Nanobody design against a DUF2771 domain

The target is a DUF2771 domain-containing protein from Geodermatophilaceae. Its binding site spans several strands and neighbouring loops, mixing hydrophobic side chains with polar groups and exposed backbone.

Target sequence: MSAVALLALLAGCGEDEPDAPPSVQVTVGPQDVEVQPTQYCLGGDGERYSITPPIIEVSPDSPITLTVPETVAEQGWGVQVFDDQLVEVIGEVDVESGETSFDVNSSDVVPAAFYLVVVEDKGTDCGEFSGAWPVGFIRAG

The binder is a nanobody of 113 residues, which meets this site with its three CDR loops and part of its framework.

Starting sequence: DVQLQASGGGSVQAGGSLRLSCVASQNVYDFYIIGWYRQVPGSQRERVALILGGVPMYAGSVEGRFTISRDNAKNSIYLQMNNLKPEDSAVYYCRAIGRGDYWGQGTQVTVSS

Predicted starting complex, target first:
């Protein structure tokens, strides 16, 4: 049992070895969705992923809480707001450096269907390449 | 500041093909959205094809006929347009989105019946 506990500590170190990009947490009322990035600078390598953004149904006048890992917060990040066709940039917010969360109220976005894209600031080991976490929303009636 | 130069437009008969090119002043790999949009005079710009991270997305009206691609070594994105229809006639714009949002000047595509 004690030797297995020591192996568990080594397994803990091994668990830190899987190089996976961080997720963004999206919270809307009882919903709590882990959003994977479509791209991320992982260890100096700009990686792109074949992930279709999730679509979340939200109530009118509900806060959408975007929570990022501390590493993303320290790098800096913002939120870009698009229509549901990714044509019009409706809004953009730079989140204060070090802040791990930001709220967007579902009533503050004019179209009933839209995207929020969490975007990491440039300046990582991948130059201008930045992590991005798009997520779609439908405001139900 | 990023500059985008679109080219490859022209006149073609229905059923024909064209290939649009867009050259960027910096690496197109850096942007989380790169793609092609089009506009007919008097209408809003519409999405044609874009790459979101690693996923190409197409307007339903062009799916199966158009193919978007990129060549990072040449800082370029392309739109291969096959089986063109008169309804595809428009000014085509390339666009790159990261922390900034950049548009090219556009290139005219005219498809005659």
């Amino acid at each position: 049992m004690s030797a297995v506990a020591l192996l568990a500590l080594l397994a803990g170190c091994g668990e830190d070895e899987p190089d996976a990009p961080p997720s963004v947490q999206v919270t809307v009322g009882p919903q709590d969705v882990e959003v994977q990035p479509t791209q991320y600078c992982l260890g100096g390598d700009g990686e792109r992923y074949s992930i279709t953004p999730p679509i979340i149904e939200v109530s009118p006048d509900s806060p959408i809480t975007l929570t990022v890992p501390e590493t993303v917060a320290e790098q800096g990040w913002g939120v870009q707001v698009f229509d549901d066709q990714l044509v019009e940039v409706i809004g953009e917010v730079d989140v204060e450096s070090g802040e791990t969360s930001f709220d967007v109220n579902s009533s503050d976005v004019v179209p009933a269907a839209f995207y929020l894209v969490v975007v990491e600031d440039k300046g990582t080991d991948c130059g201008e390449f930045s992590g991005a976490w798009p997520v779609g929303f439908i405001r139900a009636g | 500041d990023v500059q985008l130069q679109a080219s490859g437009g022209g006149s073609v008969q229905a059923g024909g093909s064209l290939r649009l090119s867009c050259v960027a002043s910096q690496n197109v790999y850096d942007f989380y959205i790169i793609g092609w949009y089009r506009q007919v005079p008097g209408s809003q710009r519409e999405r044609v094809a874009l790459i979101l991270g690693g996923v190409p997305m197409y307007a339903g009206s062009v799916e199966g006929r158009f193919t978007i691609s990129r060549d990072n070594a040449k800082n370029s994105i392309y739109l291969q347009m096959n089986n063109l229809k008169p309804e595809d006639s428009a000014v085509y714009y390339c666009r790159a989105i990261g922390r900034g949002d950049y548009w090219g000047q556009g290139t005219q595509v005219t498809v005659s019946s």

Residues are numbered sequentially along each chain, not by an antibody scheme. All structures and binding effects here, however plausible, are computed predictions rather than measurements. Each variant is made from the best design so far and compared with it, and every substitution is in the binder.

1. Problem: Tyr32 in CDR1 lies against target Gln39, Gln80, Phe82, Val117, Val119 and Ala132, and hydrogen bonds to Gln80. What does Tyr32Asn do? Solution: The variant is far less likely to bind, by the model, and is dropped. Asn32 reaches only Gln39 and Ala132, and binder Ile33 loses target Leu86. A small amide probably cannot cover this partly hydrophobic patch as a ring does.

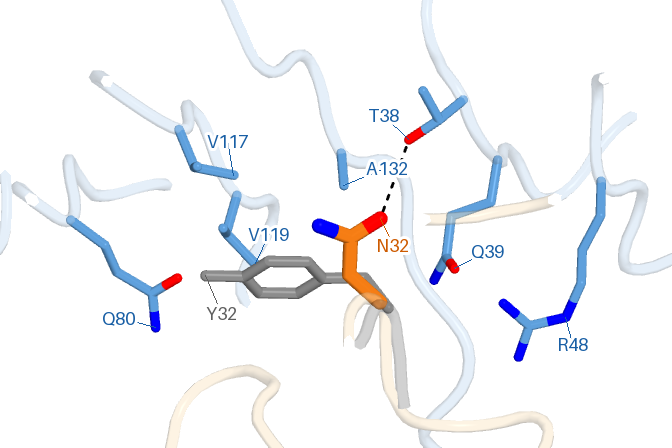
Tyr32Asn, with the old side chain gray, the new one orange, and target residues including Gln39, Gln80, Val117, Val119 and Ala132 blue. These views use one predicted model apiece and draw its polar contacts as dashes; a bond that most other predictions lack is treated as absent in the text.

2. Problem: Tyr29 in CDR1 touches target Gly46, Arg48 and Phe129. Its side chain hydrogen bonds to the Gly46 backbone, and its own backbone to Arg48. How does Tyr29Asn fare? Solution: It ranks higher and is carried forward. Asn29 gives up the ring's packing, and binder Met57 loses target Leu86, but the backbone bond survives and the new side chain also bonds to Arg48. An amide oxygen suits arginine's donor groups, which may explain the gain.

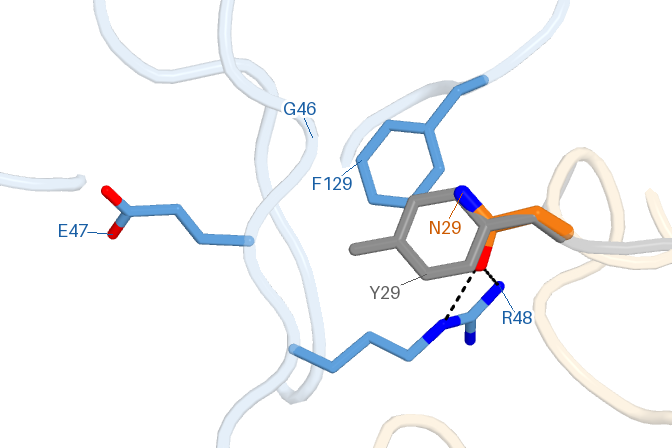
Tyr29Asn beside target Gly46, Glu47, Arg48 and Phe129.

3. Problem: The backbone of Gly53 in CDR2 hydrogen bonds to target Arg48, while Arg95 in CDR3 bonds to the backbone of target Leu86 and Val87. What follows from Gly53Ile/Arg95Asn? Solution: The variant ranks far lower and is discarded. The model cannot place it reliably, so its contacts are unknown. Isoleucine may crowd a tight turn, or asparagine may fall short of the target loop.

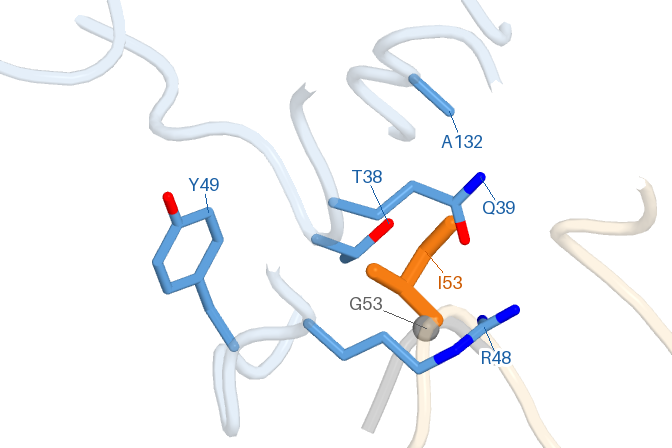
Gly53Ile laid onto the earlier design's pose, near target Thr38, Gln39, Arg48 and Tyr49.

4. Problem: Gln26 in CDR1 only grazes target Glu128. Does Gln26Leu matter? Solution: The ranking is essentially unchanged, so Gln26 stays. Leu26 finds no lasting partner, although binder Val55 picks up target Ile51. Position 26 seems too peripheral for a hydrophobic side chain to bury anything useful.

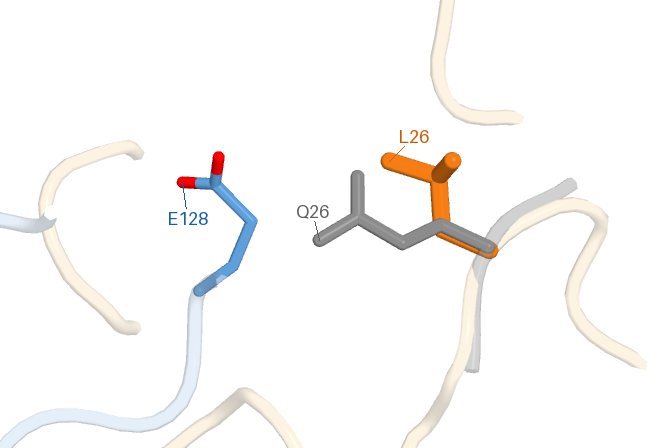
Gln26Leu near target Glu128.

5. Problem: Tyr32 covers the patch around target Gln80 and Val119, and Leu50 in CDR2 rests against target Leu86. What happens with Tyr32Ala/Leu50Trp? Solution: By the model, binding becomes much less likely, and neither substitution is kept. No dependable pose emerges. Alanine presumably leaves the patch bare, and tryptophan may be too bulky beside Leu86, but their effects cannot be separated.

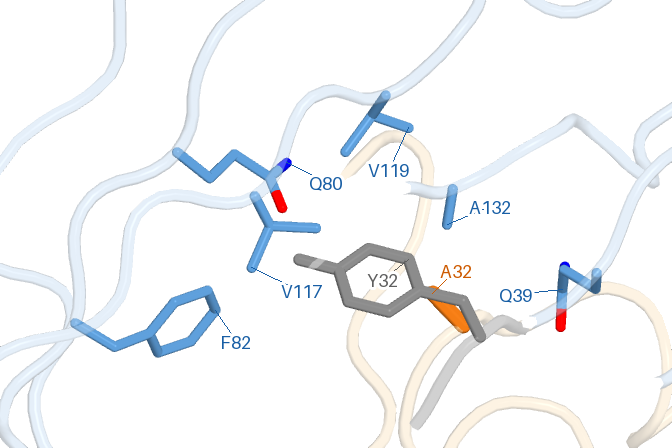
Tyr32Ala laid onto the earlier design's pose, among target Gln39, Gln80, Phe82, Val117, Val119 and Ala132.

6. Problem: Ile33 in CDR1 touches target Leu86, and Ile97 in CDR3 touches target Phe82. What comes of Ile33Leu/Ile97Val? Solution: The pair ranks higher and joins Asn29 in the best design so far. Leu33 now meets Phe82, while the shorter Val97 just brushes Gln80 and Phe82. The two aliphatic side chains may share the space around the target's ring more comfortably, though neither can be credited alone.

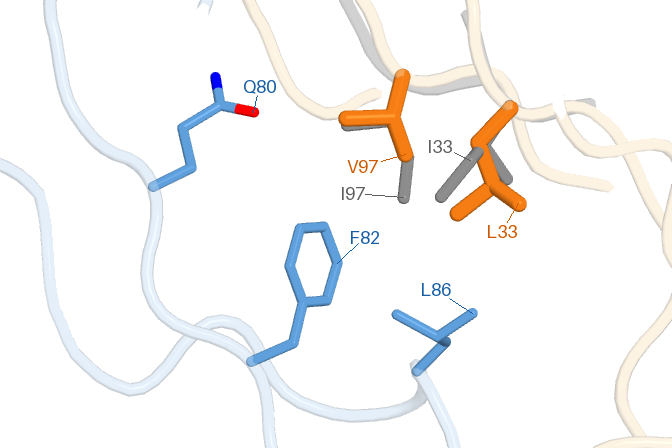
Ile33Leu and Ile97Val beside target Gln80, Phe82 and Leu86.

7. Problem: Gln26 skims target Glu128. Arg99 in CDR3 now forms a salt bridge with that glutamate, lies against target Glu120 and Asp121, and hydrogen bonds to target Ser130 and the Lys122 backbone. What is the effect of Gln26Arg/Arg99Asn? Solution: The variant is about as likely to bind, by the model, and is not adopted. Arg26 takes over the salt bridge, while Asn99 touches Asp121 and Lys122 and bonds to the backbone of Glu120 and Lys122. Gains and losses may cancel, or these contacts may contribute little.

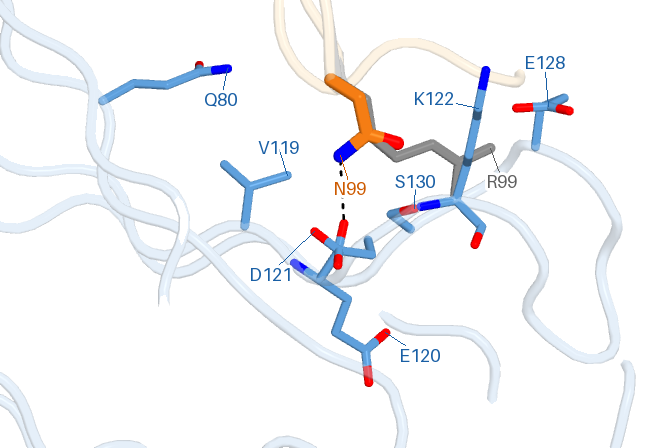
Arg99Asn near target Glu120, Asp121, Lys122, Glu128 and Ser130.

8. Problem: Tyr32 spans its patch and bonds to target Gln80, while Leu52 in CDR2 nestles against target Pro53 and Pro134. Where does Tyr32Asn/Leu52Asn rank? Solution: It ranks far lower and is set aside. Asn32 keeps the Gln80 bond and target Ala132, but Asn52 only skirts target Thr38, Leu86 and Pro134. Binder Phe31 and Arg47 lose their bonds to target Arg48 and Gln85, respectively. Tyr32Asn is already costly alone, so the share due to Asn52 is unclear.

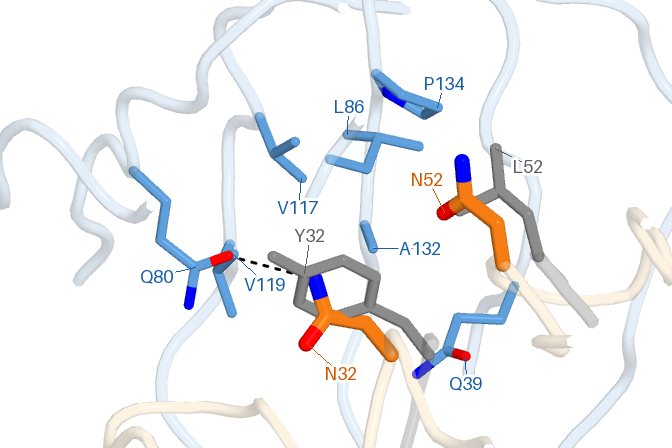
Tyr32Asn and Leu52Asn among target Gln39, Gln80, Leu86, Ala132 and Pro134.

9. Problem: Tyr32 sits over target Phe82, Val117 and Val119, and Arg99 pairs with target Glu128. What does the model make of Tyr32Arg/Arg99Gln? Solution: It finds the variant far less likely to bind, and both substitutions are dropped. The placement is too uncertain to read contacts from. Since position 99 accepts an amide in variant 7, suspicion falls on Arg32, which would bring charge onto hydrophobic surface.

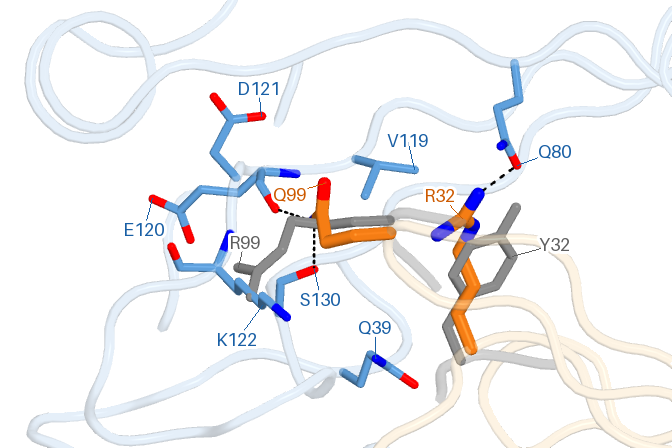
Tyr32Arg and Arg99Gln near target Gln39, Gln80, Val119, Asp121 and Ser130.

10. Problem: Gln26 has only a glancing contact with target Glu128, and Leu33 leans on target Phe82. How does Gln26His/Leu33Phe compare? Solution: The ranking falls a long way, and the pair is rejected. His26 has no stable contact, Phe33 still meets Phe82, and binder Val55 gains target Ile51, so the contacts do not explain the fall. Position 26 tolerates other changes, which suggests that the larger ring at 33 fits poorly.

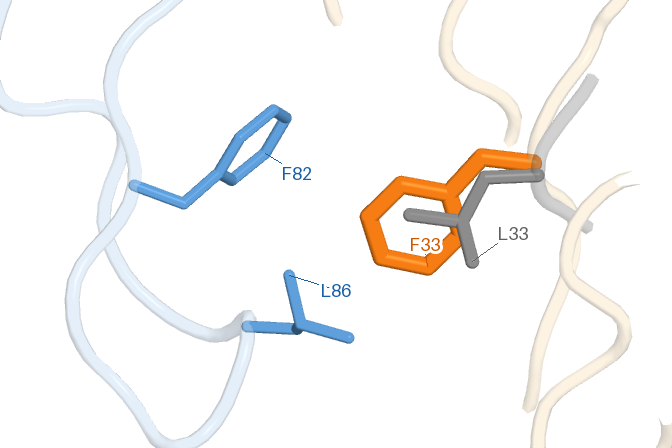
Leu33Phe beside target Phe82 and Leu86.

11. Problem: Tyr32 offers both hydrophobic surface and a hydrogen bond to target Gln80. What happens with Tyr32Ile? Solution: This variant ranks much lower, and tyrosine stays. Ile32 touches target Gln80, Phe82, Val117, Val119 and Phe129, but loses Gln39, Ala132 and the hydrogen bond. Binder Asn29 and Phe31 lose their backbone bonds to target Arg48, and binder Arg47 its bond to target Gln85. Hydrophobic bulk alone apparently fails to hold CDR1 in position.

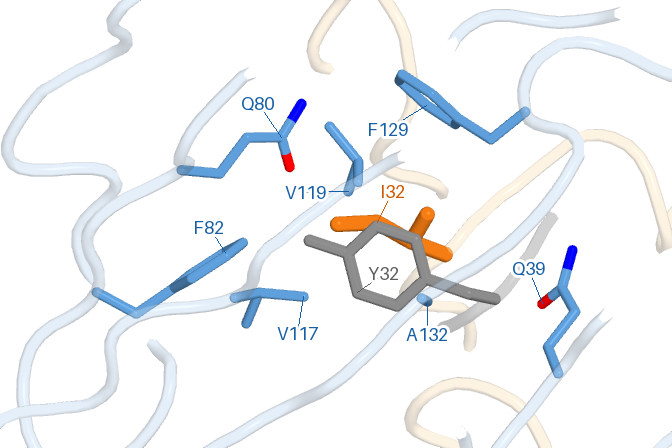
Tyr32Ile among target Gln39, Gln80, Phe82, Val117, Val119 and Phe129.

12. Problem: Tyr32 reaches from target Gln39 to Phe82 and bonds to Gln80, while Val55 in CDR2 touches target Ser50. What does Tyr32His/Val55Leu bring? Solution: The variant is more likely to bind, by the model, and becomes the best design so far. His32 keeps the Gln80 bond and target Gln39, Val119 and Ala132, and Leu55 stays on Ser50. Binder Leu33 gains target Leu86, and binder Gly54 forms a backbone-to-backbone bond with target Thr38. Histidine preserves a flat ring with a polar group, and its smaller size may let the loops settle closer, but Leu55 could also be responsible.

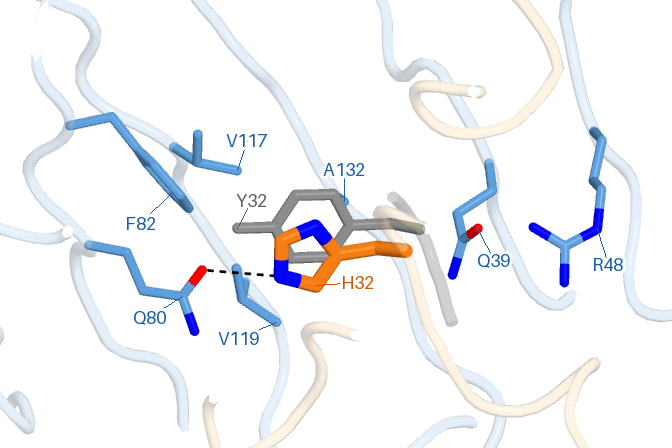
Tyr32His among target Gln39, Gln80, Phe82, Val119 and Ala132.

13. Problem: Arg95 hydrogen bonds to the backbone of target Leu86 and Val87, both hydrophobic residues. What is the result of Arg95Leu? Solution: Binding is predicted to be far less likely, so arginine remains. Leu95 hardly reaches either residue, and the bonds from binder Arg47 to target Gln85 and binder Gly54 to target Thr38 disappear. This loop seems to present backbone carbonyls here, which call for a long hydrogen bond donor.

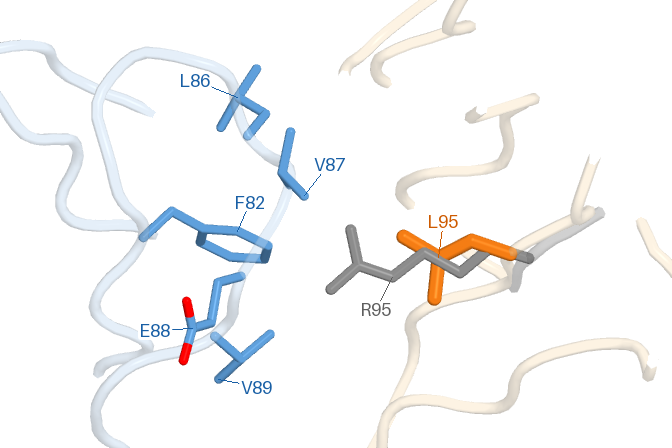
Arg95Leu beside target Leu86, Val87, Glu88 and Val89.

14. Problem: Val28 in CDR1 is in slight contact with target Arg48, and Leu52 lies against target Pro53 and Pro134. How does Val28Pro/Leu52Thr do? Solution: It ranks well below the best design so far and is discarded. Pro28 still grazes Arg48, but Thr52 holds no steady contact. Binder His32 gains target Phe82, yet binder Leu33, Arg47 and Gly54 lose their links to target Leu86, Gln85 and Thr38, respectively. Threonine may be too short for the prolines, or Pro28 may distort CDR1.

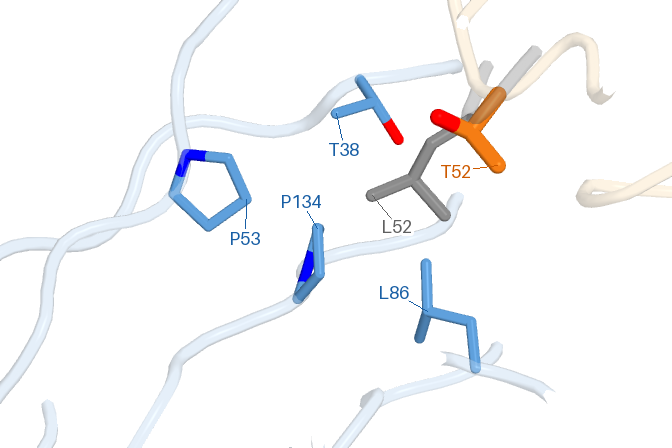
Leu52Thr near target Thr38, Pro53, Leu86 and Pro134.

15. Problem: Asn29 bonds to target Arg48 through both backbone and side chain and now touches target Phe129, while Leu55 rests on target Ser50. What if Asn29Tyr/Leu55Val restores the starting residues? Solution: The variant ranks lower, so Asn29 and Leu55 stay. Tyr29 recovers target Gly46 but lacks the side-chain bond to Arg48, and Val55 touches Ser50 and target Ile51. This agrees with the preference for asparagine in variant 2, while leaving the contribution of Leu55 unresolved.

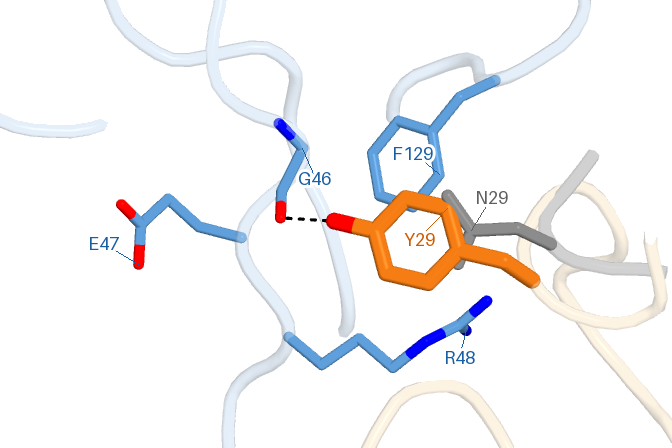
Asn29Tyr beside target Gly46, Glu47, Arg48 and Phe129.

16. Problem: Gly98 in CDR3 hydrogen bonds to target Gln80 through its backbone. What does Gly98Ser change? Solution: The ranking holds about level, and glycine is retained. Ser98 makes the same bond, binder Arg99 gains target Val119, and binder Asp30 comes near the like-charged target Glu128. Serine seems to fit without adding a contact of its own.

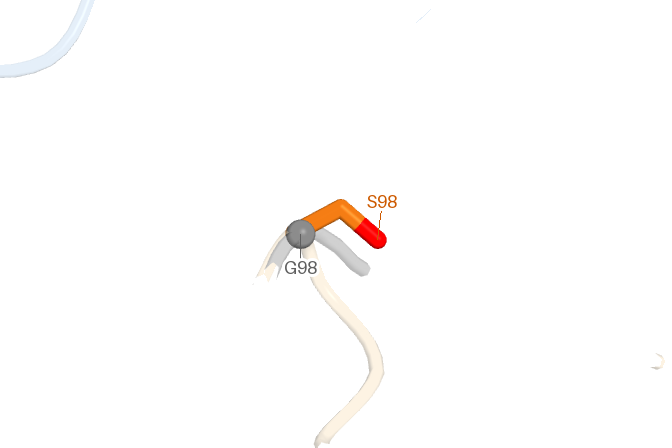
Close-up of Gly98Ser, with no target residue near enough to be drawn.

17. Problem: Leu52 covers target Pro53 and Pro134, and Arg95 binds the backbone of target Leu86 and Val87. What follows from Leu52His/Arg95Asp? Solution: By the model, the variant is much less likely to bind, and it is dropped. No trustworthy pose is found. Aspartate cannot donate hydrogen bonds to carbonyls and may repel them, and histidine may suit the prolines less well than leucine. Either could contribute.

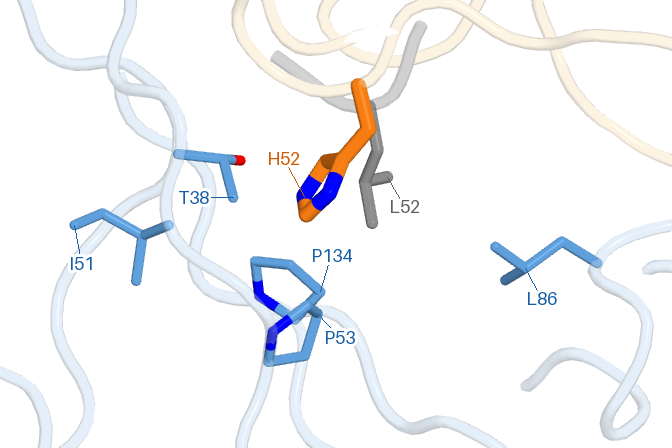
Leu52His laid onto the earlier design's pose, near target Thr38, Pro53, Leu86 and Pro134.

18. Problem: Leu55 touches target Ser50, and Arg95 bonds to the backbone of target Leu86 and Val87. How does Leu55Gln/Arg95Phe fare? Solution: It ranks far lower and is not kept. Gln55 maintains the Ser50 contact, but Phe95 scarcely meets the loop. Binder Val97 gains target Phe82 and Val89, while binder Gly53 loses its bond to target Arg48. As in variant 13, the missing arginine bonds are the likeliest cause, though Gln55 is not tested alone.

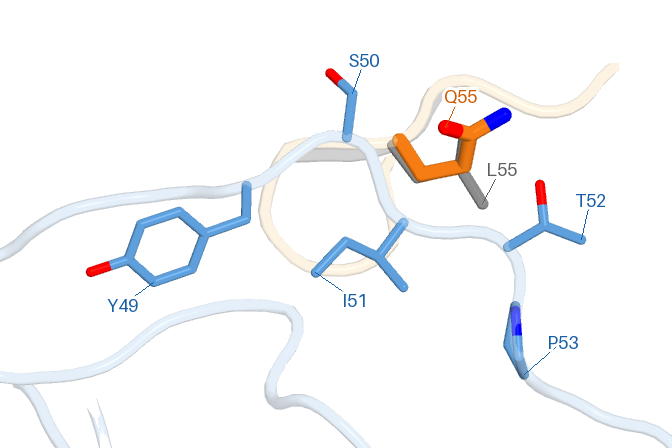
Leu55Gln beside target Tyr49, Ser50, Ile51, Thr52 and Pro53.

The best design overall is variant 12, carrying Tyr29Asn/Tyr32His/Ile33Leu/Val55Leu/Ile97Val. It ranks far higher than the start, and its interface is predicted with confidence.

Final sequence: DVQLQASGGGSVQAGGSLRLSCVASQNVNDFHLIGWYRQVPGSQRERVALILGGLPMYAGSVEGRFTISRDNAKNSIYLQMNNLKPEDSAVYYCRAVGRGDYWGQGTQVTVSS

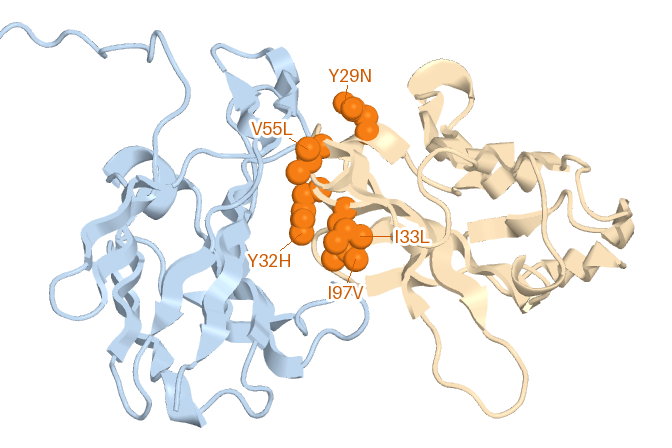
The whole final complex, with the target pale blue, the binder pale orange, and side chains that differ from the start as orange spheres.

What does this target want from a binder? At binder position 32, the predictions favor a flat ring that can also hydrogen bond to target Gln80: tyrosine, or histidine alongside Leu55. At 95 they favor arginine, reaching the backbone of target Leu86 and Val87. At 29 they prefer asparagine, which joins the backbones of binder Phe31 and Gly53 in holding target Arg48.

Around these polar anchors, the predictions favor medium-sized aliphatic side chains: binder Leu33, introduced with Val97, against target Phe82 and Leu86, and binder Leu52 against target Pro53 and Pro134. Binder framework residues Tyr37 and Arg47 add hydrogen bonds to the target's Gln85 to Val87 loop, though neither is varied. Binder positions 26, 98 and 99 appear more tolerant.

The clearest things to avoid are losing the ring at 32 and losing the arginine at 95. Extra bulk at 33, 50 or 53, polar residues at 52 and proline at 28 are also suspect, but that evidence comes only from paired substitutions.